The binder covers a mostly helical surface of a bacterial Acyl-CoA dehydrogenase/oxidase C-terminal domain-containing protein, where nonpolar side chains lie among charged ones. The binder is a 79-residue minibinder.

Target sequence: MRQGLVQALHHVRHRSAFQKRIIQHPLMRNVIADLAIEAEAALALTLRIGRAMDEAPHDVEAAAFARIGTAVAKYWICKRAPGHVLEALECHGGPGYIEDSIMPRLYREAPVNSIWEGSGNVICLDVLRAIDRDEATLAAFLAEVDTTRGVNAALDAAVEALKSALANRKGLELQARAIVEQMAVVLQASLLVRYAPSSVAEAFCATRLGSRWSGAYGVLPEGVDLDGIIARALPGD

Starting binder: HDDDDEDDEDYREILEKVIERLEEKFEKFFKEHGDGPPFEEAFKKIIKRLKKLLEDGNYFLVIVALFDVFYFFAFLLSS

Predicted structure:
Amino acid sequence: MRQGLVQALHHVRHRSAFQKRIIQHPLMRNVIADLAIEAEAALALTLRIGRAMDEAPHDVEAAAFARIGTAVAKYWICKRAPGHVLEALECHGGPGYIEDSIMPRLYREAPVNSIWEGSGNVICLDVLRAIDRDEATLAAFLAEVDTTRGVNAALDAAVEALKSALANRKGLELQARAIVEQMAVVLQASLLVRYAPSSVAEAFCATRLGSRWSGAYGVLPEGVDLDGIIARALPGD
Amino acid sequence: HDDDDEDDEDYREILEKVIERLEEKFEKFFKEHGDGPPFEEAFKKIIKRLKKLLEDGNYFLVIVALFDVFYFFAFLLSS
């Protein structure tokens, strides 16, 4: 614990000075802010699923939500993690593969985590199984994302598109990855609109719910408060 | 134990609480069901790994590993 604190303090000092130089570049501010909103969205899923699991022994609807919501969230977070770690590593500059720094060690661990519980395809099939066999779990999921109806137009449209896709049972297995991604992104957007600052929620909705989003980082539109988003994501100091 | 002077919790504090709650839930589960050392030992290794990742400050990887645990626990509850 004391040794870990010393390493954290040294890391913060060096990273803070390095980050100030990188943050002065507009390109890097966009990338860093985009990585930050992805981390905020992932944390929102963590807290919501954690709450559902705490409540599940005493609340049937929480148990139903946790059943499908956990699989949906696991798929998406595991798919986003390798790219997130790699982009964060590139933001630190030239020492990306130097074994002496903490960042190369973190990069090497990200792929192992994604492999450990099975492939994303298996998880997507588990989501489809839940939809087919457990009407309550899907209903609980849809009720969760519906709590934000009327708050954000892009989110409202995405929720309706998701409901339409789920109602069309033809070819659902062929589109399994797309469906589970839609479910994950809609859930994340719903949570951010409810619990995050409007700058984070609006940036997320404008990108992840937009028809032009490619899954790449660093494509936040003009007008986004990049500096405010970055400031929220910095380690507590 | 929220600090009234500082209402904001950072990612580290939040994730620490999640890990602690998971640890408590699994301890209760194994006491009640007695399902033997292989699952309990695997869980203890996972918790140790989560705490190590959190100590290293890689919060995104902590979240990834947490969802492995969430998914496993949801499977246990459904059986």
């Amino acid at each position: 614990m004391r040794q870990g604190l010393v390493q954290a303090l040294h890391h913060v000092r060096h990273r803070s000075a390095f980050q100030k130089r990188i943050i002065q570049h507009p390109l890097m501010r966009n990338v860093i802010a985009d990585l930050a909103i992805e981390a905020e969205a992932a944390l929102a899923l963590t807290l919501r699923i954690g709450r559902a699991m705490d409540e599940a022994p005493h609340d049937v609807e929480a148990a139903a939500f946790a059943r499908i919501g956990t699989a949906v969230a696991k798929y998406w977070i595991c798919k986003r993690a390798p790219g997130h770690v790699l982009e964060a590593l590139e933001c630190h500059g030239g020492p990306g593969y130097i074994e002496d720094s903490i960042m190369p060690r973190l990069y090497r661990e990200a792929p192992v985590n994604s492999i450990w519980e099975g492939s994303g395809n298996v998880i997507c099939l588990d989501v489809l199984r839940a939809i087919d066999r457990d009407e309550a779990t899907l209903a609980a999921f849809l009720a969760e994302v519906d709590t934000t109806r009327g708050v954000n137009a892009a989110l409202d449209a995405a929720v309706e598109a998701l409901k339409s896709a789920l109602a069309n049972r033809k070819g659902l297995e062929l589109q399994a990855r797309a469906i589970v991604e839609q479910m994950a992104v809609v859930l994340q957007a719903s949570l951010l609109v409810r619990y995050a600052p409007s700058s984070v929620a609006e940036a997320f909705c404008a990108t992840r719910l937009g028809s032009r989003w490619s899954g790449a980082y660093g494509v936040l539109p003009e007008g986004v408060d990049l500096d405010g988003i970055i400031a929220r994501a910095l380690p507590g100091d | 134990h929220d600090d009234d002077d500082e209402d904001d919790e950072d990612y580290r504090e939040i994730l620490e609480k999640v890990i602690e709650r998971l640890e408590e839930k699994f301890e209760k589960f194994f006491k009640e069901h007695g399902d033997g050392p292989p699952f309990e030992e695997a869980f203890k290794k996972i918790i140790k790994r989560l705490k190590k990742l959190l100590e290293d400050g890689n919060y995104f990887l902590v979240i990834v590993a947490l969802f492995d645990v969430f998914y496993f626990f949801a499977f246990l509850l459904s059986s």

All structures here are computed, and each binding outcome reflects how a prediction rates that mutant's interface, with nothing measured. Every mutant is made from, and compared with, the best design so far, called the template.

## Mutant 1

Would you keep the mutant with F60Y, F72M and A74Q, or drop it?

Result: Keep it; predicted binding improves, and it becomes the template. In the binder's third helix, Y60 holds on to target A39, A81 and H84, trading E38 and A42 for M1. Binder Q74 reaches target A66 and R67, whereas alanine only grazed M53. Position 72 makes no steady contact with either side chain. The added reach at 60 or 74 may help, but neither is tested alone.

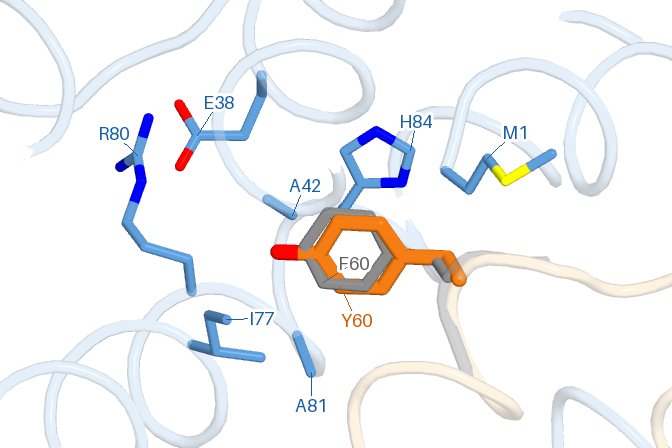
F60Y, with the old side chain gray, the new one orange, and target residues including M1, A81 and H84 blue. In every panel, a dashed line is a polar contact in that particular model; some don't hold up in repeat predictions, and the text doesn't count them.

## Mutant 2

Are D7H, D68W and Q74F likely to make the binder stickier toward the target?

Result: No, likely far less sticky. Binder D68 had formed a salt bridge with target K74, binder Q74 lay against target A66 and R67, and binder D7 had no steady partner. The mutant cannot be placed reliably, so its contacts are unknown. Crowding by a bulky tryptophan beside the target's lysine is one possible cause.

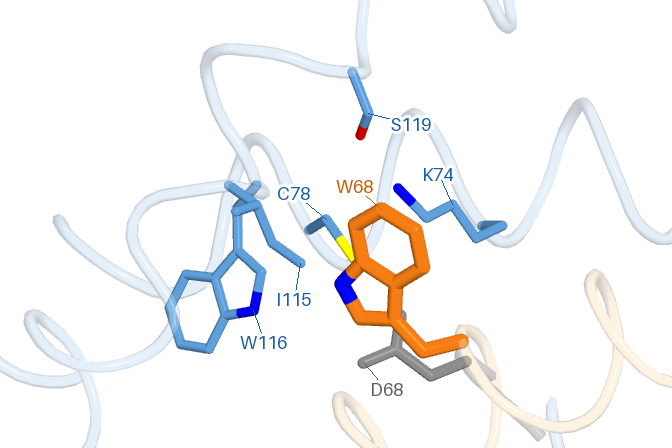
D68W near target K74, C78 and W116.

## Mutant 3

Relative to the template, would F39D and F67I be expected to raise or lower binding?

Result: Raise it, most likely by a lot, so this is the new template. Binder I67, in the third helix, still meets target I49, A73, K74 and I77 but gives up L45 and T46. Binder V64 now reaches target A81, and binder K25 gains a salt bridge with target D54. A smaller nonpolar side chain may let the helix settle better. Loop position 39 has no steady contact before or after, though an indirect contribution remains possible.

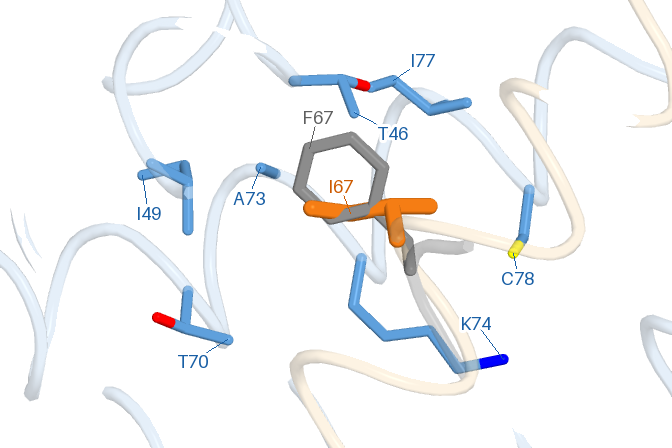
F67I among target I49, A73, K74 and I77.

## Mutant 4

Does the mutant with A42K and D68S bind more tightly or more loosely than the template?

Result: Neither; it is predicted to bind about as well, and the template stays. Binder S68 replaces the salt bridge to target K74 with a hydrogen bond, and the pose shifts. It also removes a negative charge beside target E117, which may offset the loss. Binder position 42, in the second helix, stays out of steady contact.

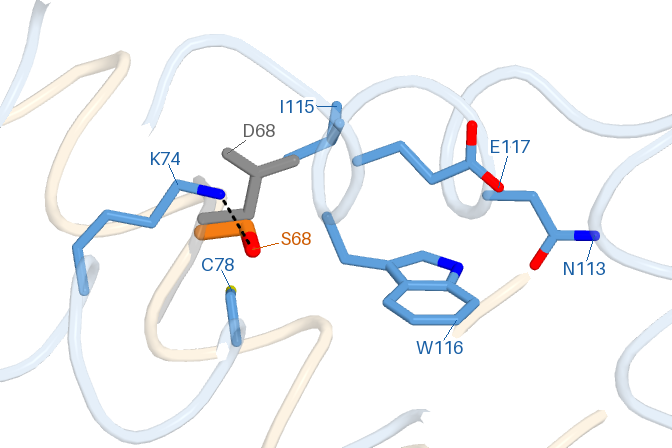
D68S beside target K74 and E117.

## Mutant 5

If the binder carried L15F, Y59W and L66E, would its binding get stronger?

Result: No, it is predicted to weaken sharply. Binder F15 makes fuller contact with target L43, but W59 leaves target Q3 and only brushes P235, and the binder shifts. Binder position 66 skims target T46 as either residue. Placing a charge there, on the helix's nonpolar stretch, may be costly.

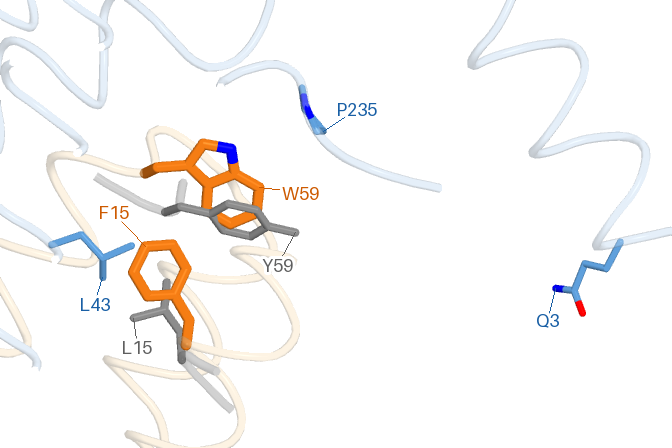
Y59W and L15F, with target Q3, L43 and P235.

## Mutant 6

Would you keep or drop the mutant with D7I, K25R and D68S?

Result: Drop it; predicted binding suffers. In the binder's first helix, R25 preserves lysine's hydrogen bond to the target M53 backbone and its salt bridge with D54, but no longer packs against D54. Binder S68 again hydrogen-bonds to target K74, and I7 finds no steady partner. Since D68S was tolerated earlier, suspicion falls on the other changes or the combination, though the contacts give no clear cause.

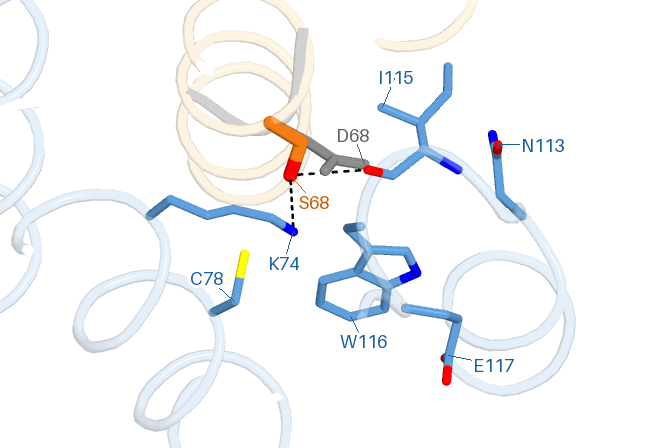
D68S with target K74, W116 and E117.

## Mutant 7

Is the combination of R21Y, I67A and D68P likely to make the binder stickier?

Result: No, likely much less sticky. Binder A67 retains only target I77, losing I49, A73 and K74. Binder P68 rests on target K74, C78 and W116 without the salt bridge, and binder Y21 trades its salt bridge with target D54 for a hydrogen bond to that residue's backbone. The pose moves. Alanine probably underfills its site, and proline may distort the helix.

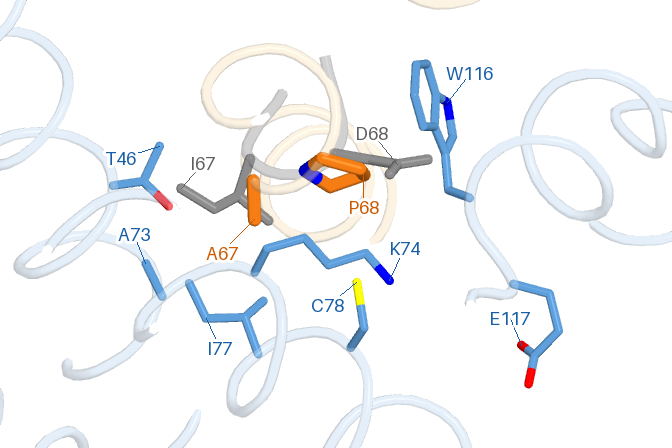
I67A and D68P, with target A73, K74, I77 and W116.

## Mutant 8

Would E24A, Y59L and D68N be expected to raise or lower binding?

Result: Neither; they would likely leave it about unchanged, so the template stands. Binder N68 hydrogen-bonds to target K74 and touches I115, again suggesting that a neutral polar group can replace the charge. Binder L59 loses tyrosine's contact with target Q3, apparently at little cost. Binder position 24 has no steady contact either way.

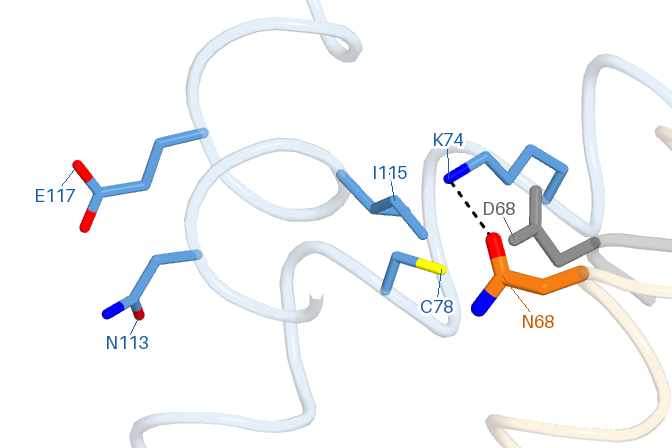
D68N near target K74, I115 and E117.

## Mutant 9

Does the mutant with N58D and S78N bind more tightly or more loosely?

Result: Neither; computed binding is about the same, and the changes are not carried forward. Near the binder's C-terminus, N78 settles against target M53 and A56, which serine only brushed. In the binder's loop, D58 largely withdraws from target L106. These small differences may cancel.

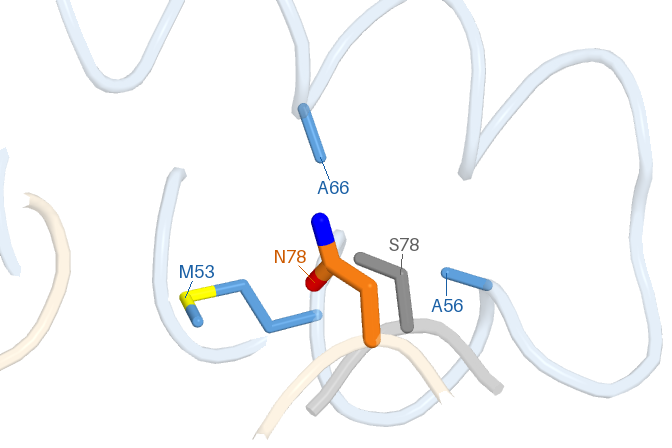
S78N beside target M53, A56 and A66.

## Mutant 10

With D8G, Y59E and V64Y, would binding get stronger?

Result: No, it is expected to be far weaker. Binder Y64 contacts target A81, just as valine did, while binder E59 loses target Q3 and binder G8 newly grazes target R232. These contacts do not explain so large a drop. Tyrosine may be too big for position 64, or the new charge at 59 may be unwelcome.

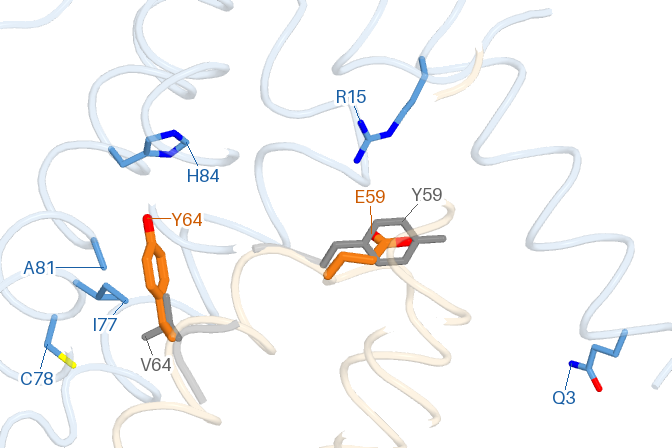
V64Y and Y59E, with target Q3, A81 and H84.

## Mutant 11

Would you keep or drop the mutant with D56N, G57Q and Y60W?

Result: Drop it; modelled binding falls. At the end of the binder's second helix, N56 loses the salt bridge with target R105. In the adjoining loop, Q57 loses glycine's backbone hydrogen bond to target Q3. Binder W60 keeps target A81 and H84, exchanging M1 for A39 and A42. The lost polar links plausibly outweigh any new packing.

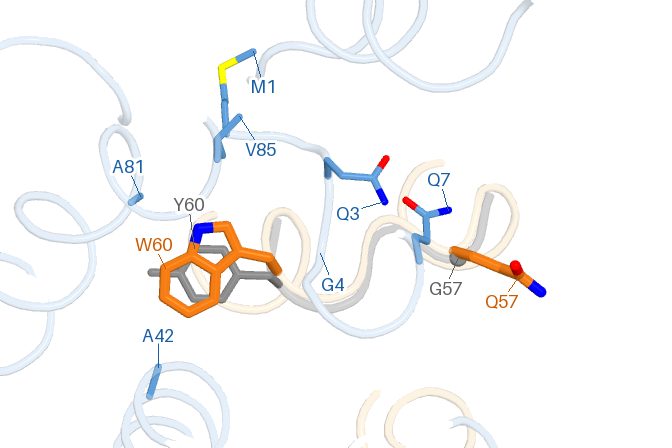
Y60W and G57Q, with target M1, Q3, A42 and A81.

## Mutant 12

Are E9K, Y60L and M72I likely to make the binder stickier?

Result: No, likely far less sticky. Binder L60 touches only target A81, giving up M1 and H84, and the pose changes. Binder I72 loses a faint contact with target E117, and position 9 has no steady partner in either form. The likeliest reading is that leucine cannot cover the surface an aromatic ring spans.

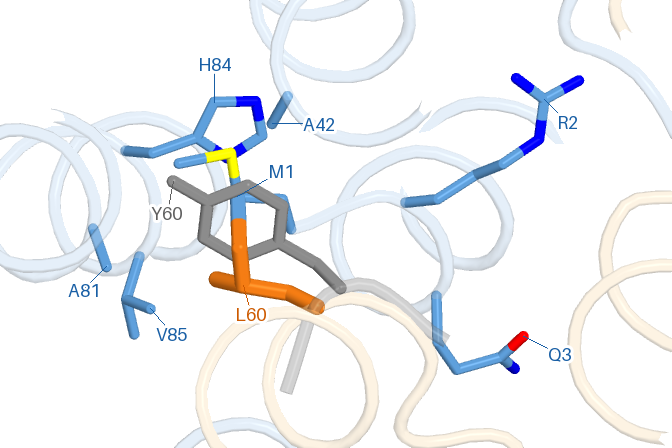
Y60L near target M1, A81 and H84.

## Mutant 13

Would K25V and R49Q be expected to raise or lower binding?

Result: Lower it, most likely. Binder V25, short and uncharged, forms neither the salt bridge with target D54 nor the hydrogen bond to the target M53 backbone. Binder Q49 loses only a glancing contact with target N113, so position 25 seems the likelier cause.

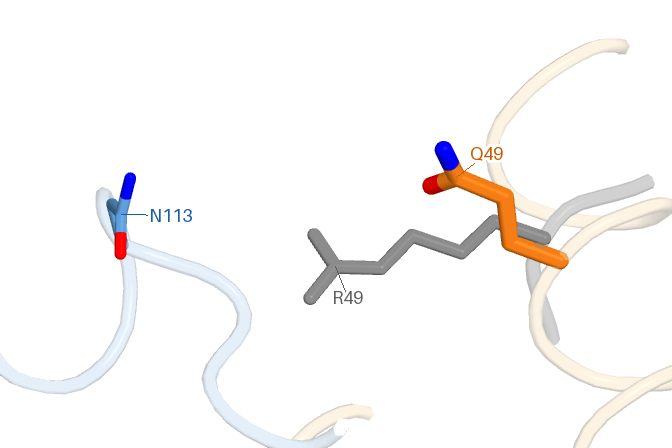
R49Q near target N113.

## Mutant 14

Does the mutant with R49L, F70L and Q74F bind more tightly or more loosely?

Result: More loosely, by prediction. Binder L70 keeps target M53 but loses the ring's contacts with T46, I49 and G50. Binder L49 gains target L106 and A110, and binder F74 lies against target M53, A66 and R67, which glutamine at most brushes in this template. The pose shifts, and these gains apparently fail to repay the loss at 70.

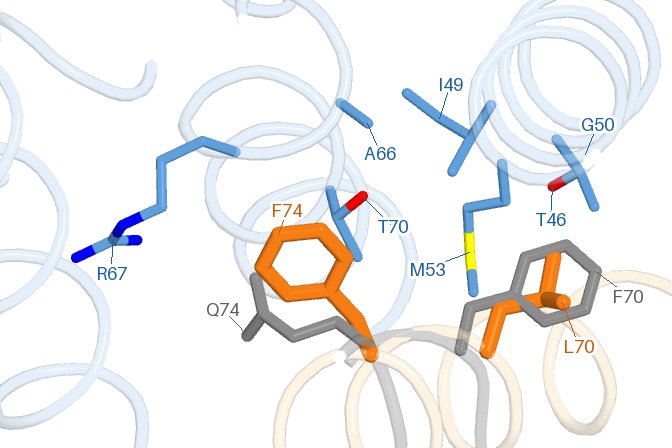
F70L and Q74F, with target T46, I49, G50, M53, A66 and R67.

## Mutant 15

If the binder carried E9D and R21H, would its binding get stronger?

Result: No, predicted binding stays about the same, and the template is unchanged. Binder H21 still packs against target D54, with a hydrogen bond in place of arginine's salt bridge, which appears to suffice. Binder position 9 remains without steady contact.

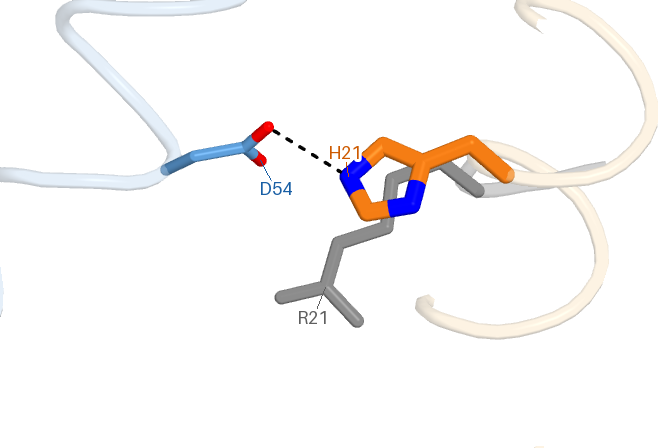
R21H beside target D54.

## What the target wants

The best design is mutant 3, which carries F39D, F60Y, F67I, F72M and A74Q and is predicted to bind far better than the start.

Final binder: HDDDDEDDEDYREILEKVIERLEEKFEKFFKEHGDGPPDEEAFKKIIKRLKKLLEDGNYYLVIVALIDVFYMFQFLLSS

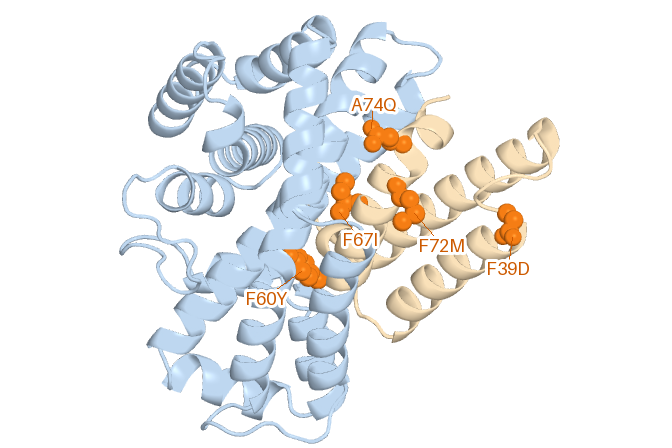
The whole final complex, with the target pale blue, the binder pale orange, and side chains that differ from the start as orange spheres.

The predictions favor a third helix with nonpolar side chains sized to their sites: tyrosine at binder 60 against target M1, A81 and H84, valine at 64 against target A81, isoleucine at 67 among target I49, A73, K74 and I77, and phenylalanine at 70 across target T46, I49, G50 and M53. Binder Y71, never varied, adds packing and a hydrogen bond to target D126.

Around this core, they favor polar partners: binder K25 for target M53 and D54, arginine or histidine at binder 21 for target D54, binder D56 for target R105, and binder G57 for target Q3. Binder 68 accepts aspartate, serine or asparagine facing target K74.

They disfavor mutants that shrink binder 25, 60, 67 or 70, enlarge 64, put glutamate at 66, or place tryptophan or proline at 68. Because every mutant combines changes, each of these single-position preferences is an inference.